Biochemist: The target is UPF0102 protein US58_C0012G0063, from Candidatus Magasanikbacteria.

Target sequence: MTRRNKNLGDWGEIKACGFLERHGFVVLDRNYYTPTGEIDIVARLGDDFYFIEVKTRRAGYLASDLSITELKKMKFVRVVKRYCYKRNIPDDVGIIFAGLIVAVDRIKKSVKFRMFVMRDIKF

Starting minibinder: NLTPSAVRFALLRNLKAMKPANQKRIKELAKQIVALFAKGIKGGLSEEEKQALLEEMRKIHDEYAKVLVESEAENGAPDDDFSFSFEALASQFQ

Backbone model:
């Protein structure tokens, strides 16, 4: 049995947490799972809660408007509502749905980050 | 849903990397964008009023983007980026 190493996605989430922390976010949860959906990272900045999907990409891709199906958005909203209910997060604070791209350039041996707010979310 | 505080944070994220003249201009533009955004998410506007507000916010956001591009040309693009498109702001309007 080969040793299990972190895959690109696991590595990307570690780097994403580093990005968030150096920008003043407090990471509250990682890999929150339910039968119907998941949240990669839950973080707080001041009074605002950020629900973050992490995407790890190779070289040069930092697009700010990743295509996300309406079904996938609906699933994300559903799991976030469950999270907020279970953690007693009121609905009058900032609740932000975000994507965080971790772009790896293996040639330059560099990592770039782009955080963006998801469009057309109905919460 | 975005709050005015989250919008302000994102608009001012790169402020300290900028020269003082650009810092002042970005602060002014951010303040205006945040004020227009707060009106837009409050609700109670006619469709005509909403379109006028969106048009004004787009103009100010375009100027903000222009200052940001000029600052990056002077000081280099950062490895960490926060993207706040006009469309993301506009989609929050009631």
């Amino acid at each position: 049995m080969t040793r299990r190493n972190k895959n690109l996605g696991d590595w990307g989430e570690i780097k994403a947490c580093g990005f968030l922390e150096r920008h003043g976010f407090v990471v509250l949860d990682r890999n929150y799972y339910t039968p119907t959906g998941e949240i990669d990272i839950v973080a707080r900045l001041g009074d605002d809660f950020y629900f973050i999907e992490v995407k790890t990409r190779r070289a040069g891709y930092l697009a700010s408007d990743l295509s996300i199906t309406e079904l996938k958005k609906m699933k994300f909203v559903r799991v976030v509502k469950r999270y907020c209910y279970k953690r007693n997060i009121p609905d009058d604070v900032g609740i932000i749905f975000a994507g965080l791209i971790v772009a790896v350039d293996r040639i330059k041996k560099s990592v770039k980050f782009r955080m963006f707010v998801m469009r057309d979310i109905k919460f | 849903n975005l709050t005015p505080s989250a919008v302000r944070f994102a608009l001012l994220r790169n402020l300290k990397a900028m020269k003082p003249a650009n810092q002042k201009r970005i602060k002014e533009l951010a303040k205006q964008i945040v004020a227009l955004f707060a009106k837009g998410i409050k609700g109670g506007l006619s469709e005509e009023e909403k379109q006028a507000l969106l048009e004004e916010m787009r103009k100010i956001h375009d100027e903000y983007a222009k200052v940001l591009v000029e600052s990056e040309a002077e000081n280099g693009a950062p490895d960490d980026d926060f993207s706040f498109s006009f469309e993301a702001l506009a989609s929050q309007f009631q």

Structural biologist: Every structure and effect here comes from computational prediction, with nothing measured in a lab.

Biochemist: What does F82Q do in the binder's strand?

Structural biologist: Predicted affinity decreases. The phenylalanine rests against target F19, H23 and M115, whereas the glutamine design cannot be placed reliably. A polar amide probably suits this largely hydrophobic patch poorly, and F82 stays.

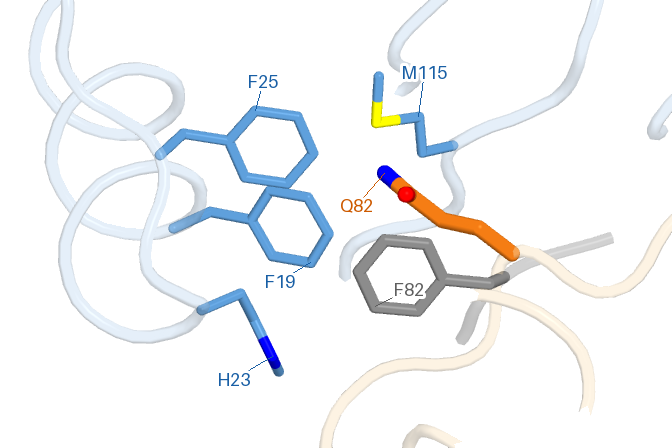
F82Q overlaid on the earlier pose, with the old side chain gray, the new one orange, and target F19, H23, F25 and M115 blue. Here and below, any dashes link polar atoms that lie close in one sampled model; the discussion ignores those that don't recur across predictions.

Biochemist: And D81S, next door?

Structural biologist: Predicted affinity increases, making this the best design so far. Both residues form backbone hydrogen bonds with target F113 and M115. Serine gives up packing and a salt bridge with target R114 but adds a hydrogen bond to the F113 backbone. A neutral side chain may suit this strand pairing better, though the contacts don't establish why.

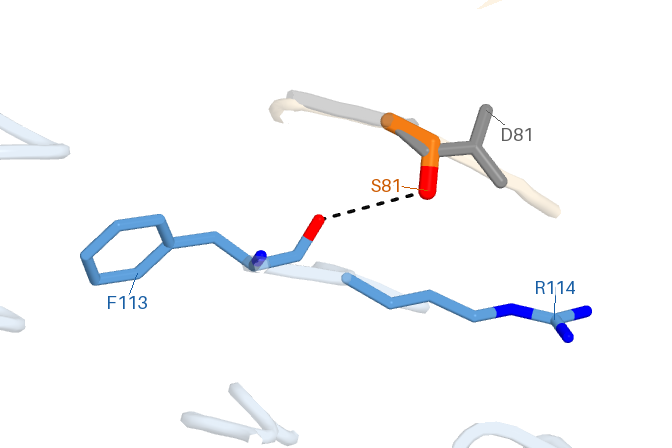
D81S beside target F113 and R114.

Biochemist: With S81 carried forward, what about F9Y in the first helix?

Structural biologist: It decreases predicted affinity, so F9 remains. Phenylalanine touches target F25 and L45, while tyrosine keeps only L45. The hydroxyl may be awkward on this greasy surface, and a new hydrogen bond from binder R13 to the backbone of target H23 apparently fails to compensate.

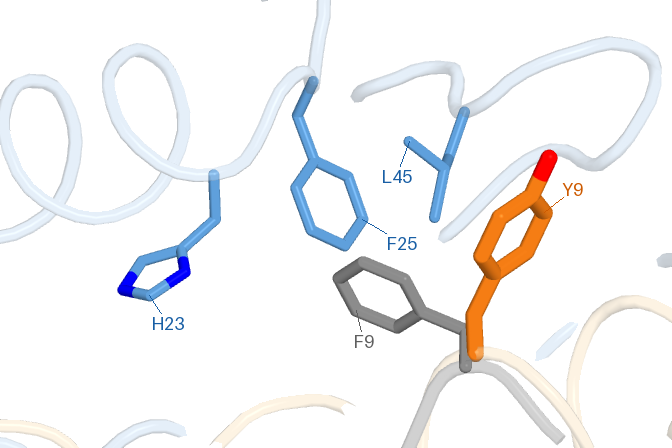
F9Y with target H23, F25 and L45.

Biochemist: Back on the strand, how does S81Q compare?

Structural biologist: Predicted affinity is about the same, and serine stays. Glutamine preserves the backbone pairing, exchanging serine's extra bond to target F113 for packing and a hydrogen bond with target R114. Binder D79 also meets target K112. Either neutral polar side chain seems acceptable here.

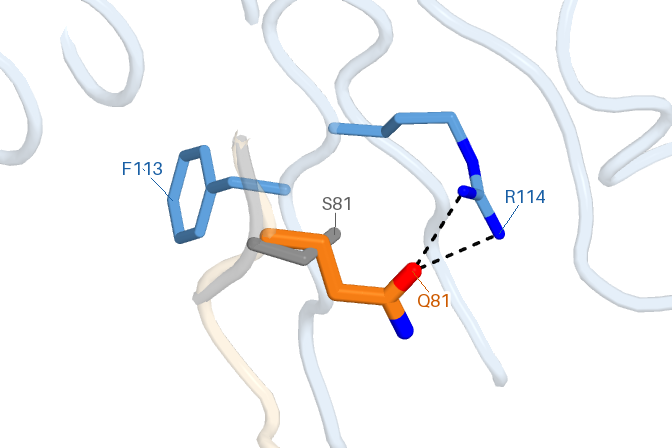
S81Q alongside target F113 and R114.

Biochemist: What happens with the charge reversal E87R in the fourth helix?

Structural biologist: Predicted affinity decreases sharply. Glutamate lies against target R119, and with arginine there is no dependable model of the complex. Repulsion between two positive side chains is a plausible cause. E87 is retained.

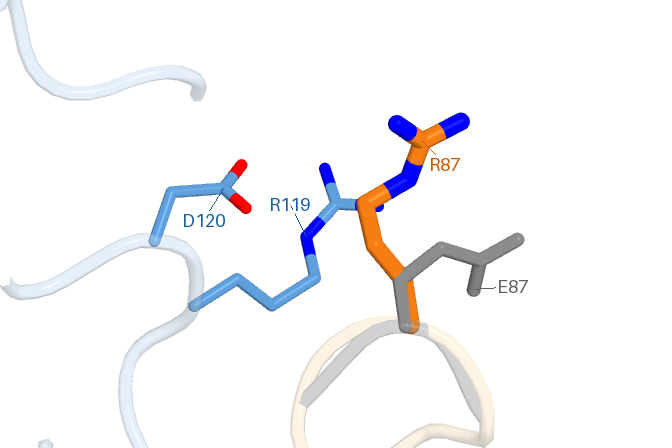
E87R superimposed on the earlier pose, near target R119 and D120.

Biochemist: And D79K, in the loop before the strand?

Structural biologist: There is little change in predicted affinity, so the edit is dropped. Lysine brings its positive charge near target R22, but the backbone hydrogen bond to target F113 survives. That bond needs no particular side chain, which may explain the tolerance.

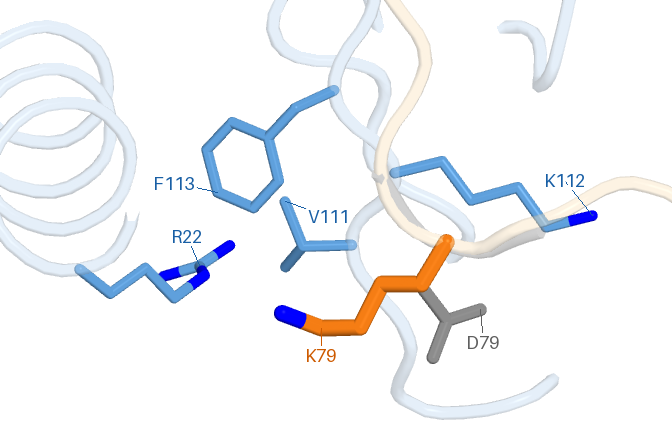
D79K among target R22, V111, K112 and F113.

Biochemist: How does the design with D80N in the strand fare?

Structural biologist: It shows a large decrease in predicted affinity. Aspartate nestles against target F19 and H23, hydrogen-bonds to H23 and forms a salt bridge with target R22. Asparagine is similar in size but neutral, and the binder's placement becomes uncertain, suggesting that the charge matters.

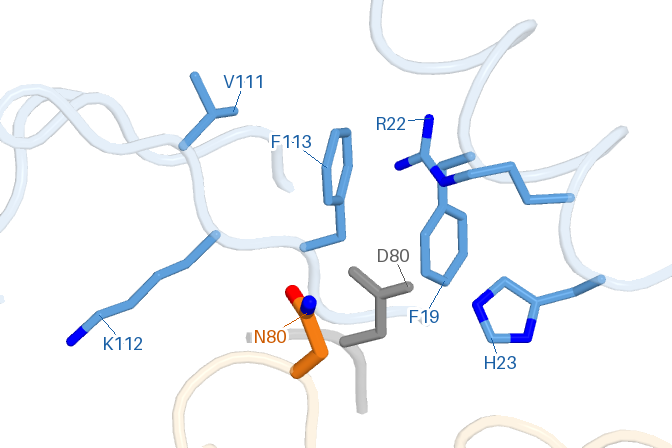
D80N with nearby target residues, including F19, R22 and H23.

Biochemist: What about D80A?

Structural biologist: Again predicted affinity decreases steeply, with no trustworthy bound arrangement. Alanine can supply neither the salt bridge to target R22 nor the hydrogen bond to target H23. Both replacements point to a need for the carboxylate, so D80 stays.

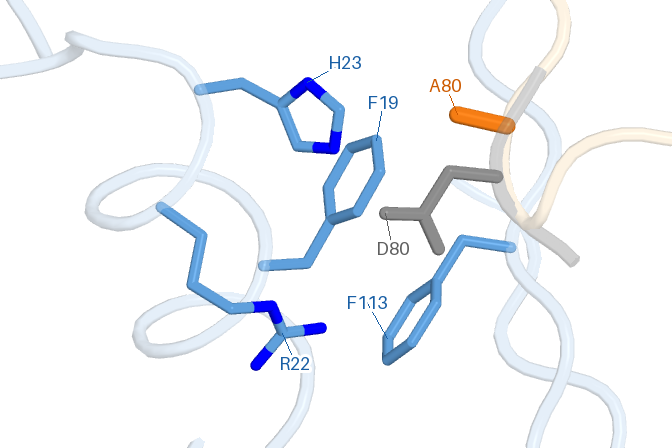
D80A with target F19, R22, H23 and F113.

Biochemist: Further along the strand, what does F84I do?

Structural biologist: Predicted affinity increases greatly, and this becomes the best design so far. Phenylalanine only grazes target V117, while isoleucine sits against it. Its beta-branched shape favors strands and may fit better. Binder S81 loses its extra bond to target F113, but its side chain and the backbones of binder P78 and D79 gain hydrogen bonds to target R114, so the benefit may be spread out.

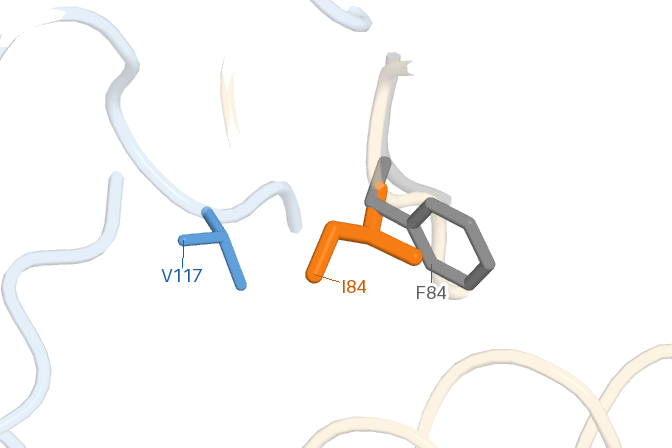
F84I next to target V117.

Biochemist: Building on D81S/F84I, what about S91N in the fourth helix?

Structural biologist: Predicted affinity holds steady. Serine has only marginal contact with target D120, whereas asparagine hydrogen-bonds to the backbone of target I121. The backbone of binder A77 also bonds to target K112. These bonds may merely replace ones to water, and the edit is not kept.

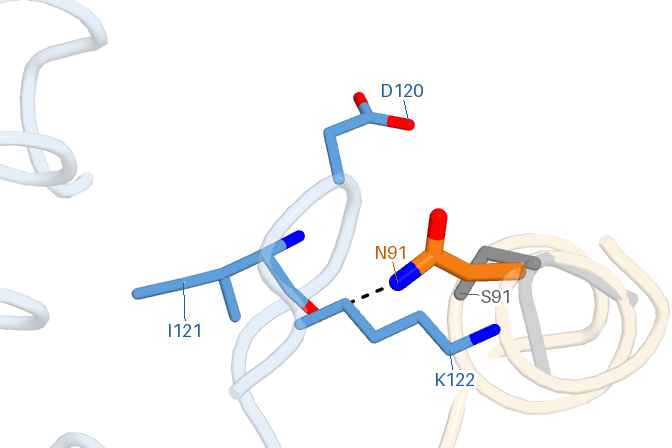
S91N near target D120, I121 and K122.

Biochemist: And A6V in the first helix?

Structural biologist: That decreases predicted affinity. Alanine fits against target I96. Valine touches target D48 as well, but binder T3 and S5 lose their hydrogen bonds to D48, and binder F82 loses contact with target F25. The added bulk probably disturbs a close fit, so alanine stays.

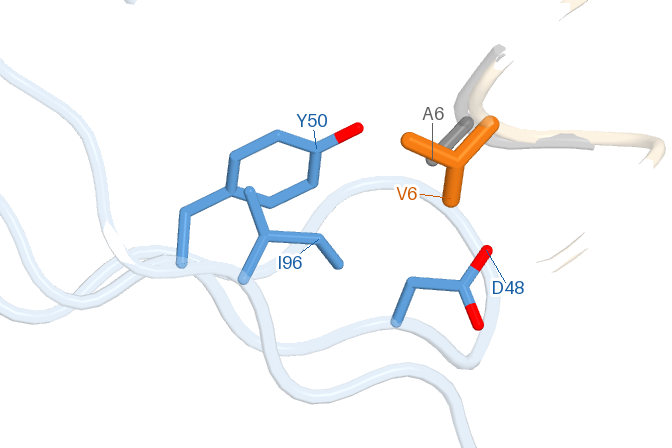
A6V with target D48, Y50 and I96.

Biochemist: What comes of S83V in the strand?

Structural biologist: Predicted affinity is essentially unchanged, leaving S83 in place. Valine keeps the backbone bonds to target M115 and V117 and adds packing against target R114 and F116. Binder S81 regains its extra bond to target F113, but binder P78, D79 and S81 lose contacts with R114. The gains and losses may cancel.

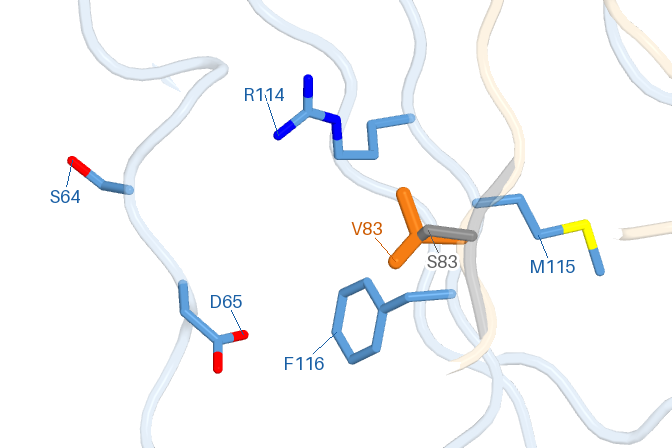
S83V with target S64, D65, R114, M115 and F116.

Biochemist: How about A88Y in the fourth helix?

Structural biologist: The decrease in predicted affinity is large, and A88 remains. Alanine contacts target R119, and tyrosine reaches target V117 too. However, target R114 loses its hydrogen bonds to binder P78 and D79 and its packing with binder S81. The big ring may shift how the binder sits.

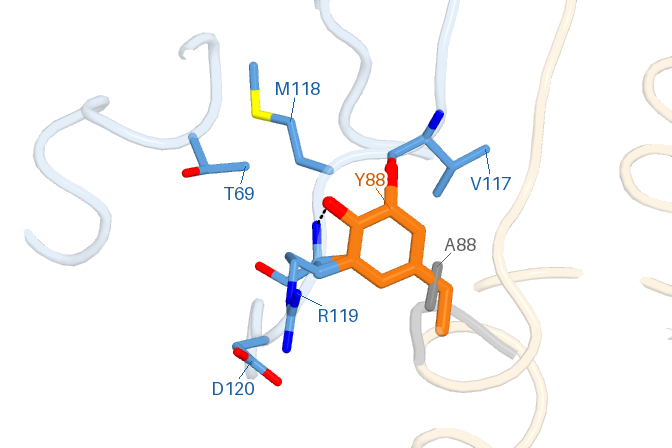
A88Y among target T69, V117, M118, R119 and D120.

Biochemist: What does A77E do in the loop?

Structural biologist: It leaves predicted affinity about level and is set aside. Alanine just brushes target K112 and R114. Glutamate forms a salt bridge with R114, while binder F82 loses touch with target F25. A salt bridge from a loop may bring little net benefit.

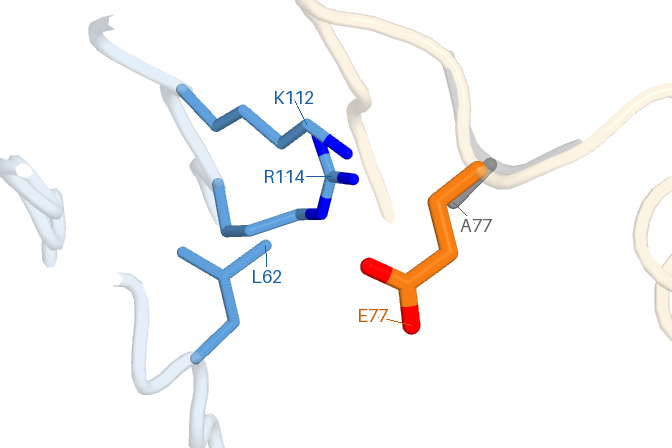
A77E near target L62, K112 and R114.

Biochemist: And R13F in the first helix?

Structural biologist: Predicted affinity increases, so this is now the best design so far. Arginine scarcely reaches target H23, while phenylalanine lies against both F19 and H23 of the target, taking over those contacts from binder F82. An aromatic ring probably covers this patch better. Binder N1 also gains contacts with target K122 and F123, although binder S81 loses its hydrogen bond to target R114.

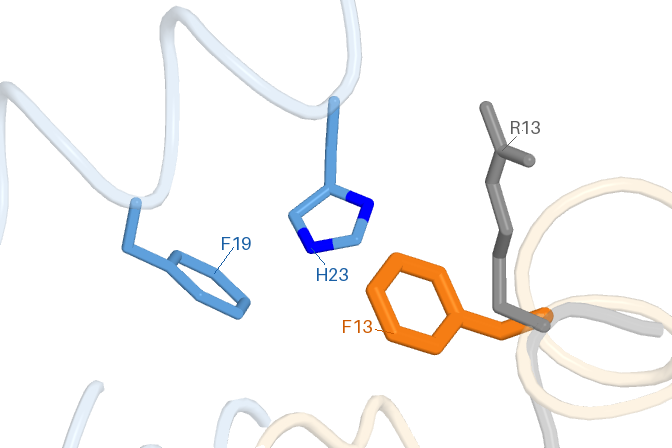
R13F beside target F19 and H23.

Biochemist: With F13 included, what about S91G?

Structural biologist: Predicted affinity hardly moves, and serine stays. In this design serine hydrogen-bonds to the backbone of target D120, whereas glycine makes no consistent contact. Binder N1 also loses its contacts with target K122 and F123, suggesting that these peripheral interactions contribute little.

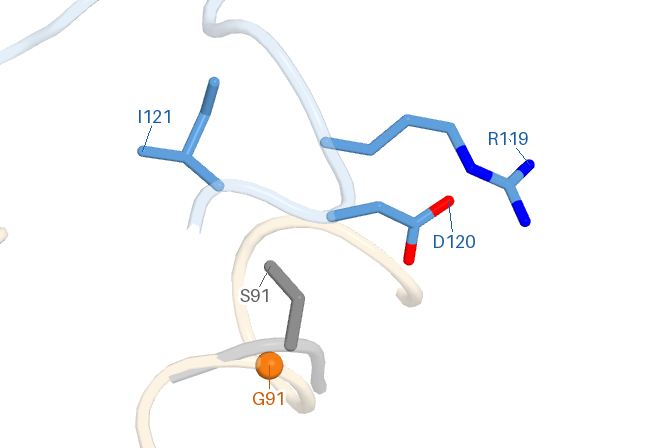
S91G with target R119, D120 and I121.

Biochemist: Which design is best overall?

Structural biologist: R13F/D81S/F84I, with a large increase in predicted affinity over the start.

Its sequence is: NLTPSAVRFALLFNLKAMKPANQKRIKELAKQIVALFAKGIKGGLSEEEKQALLEEMRKIHDEYAKVLVESEAENGAPDDSFSISFEALASQFQ

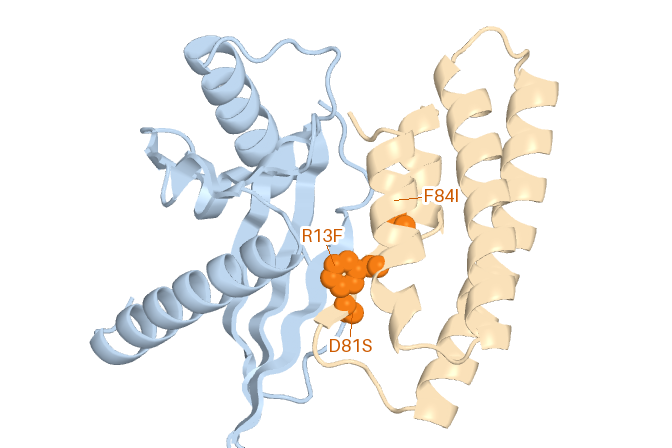
The final complex, with the target pale blue, the binder pale orange, and the R13F/D81S/F84I side chains as orange spheres.

Biochemist: So what does this target want from a binder?

Structural biologist: The predictions favor a binder strand that pairs with the backbone of target F113, M115 and V117. Along it, they favor aspartate at 80 facing target R22 and H23, a neutral polar residue at 81, phenylalanine at 82, and isoleucine at 84 against V117. From the binder's helices, they prefer phenylalanine at 9 against target F25 and L45, another at 13 over target F19 and H23, and glutamate at 87 beside target R119.

On the binder, they argue against removing the charge at 80, reversing it at 87, adding polarity at 9 or 82, and enlarging the alanines at 6 and 88. Positions 77, 79, 83 and 91 tolerate the edits tried, and extra contacts there bring no clear increase in predicted affinity.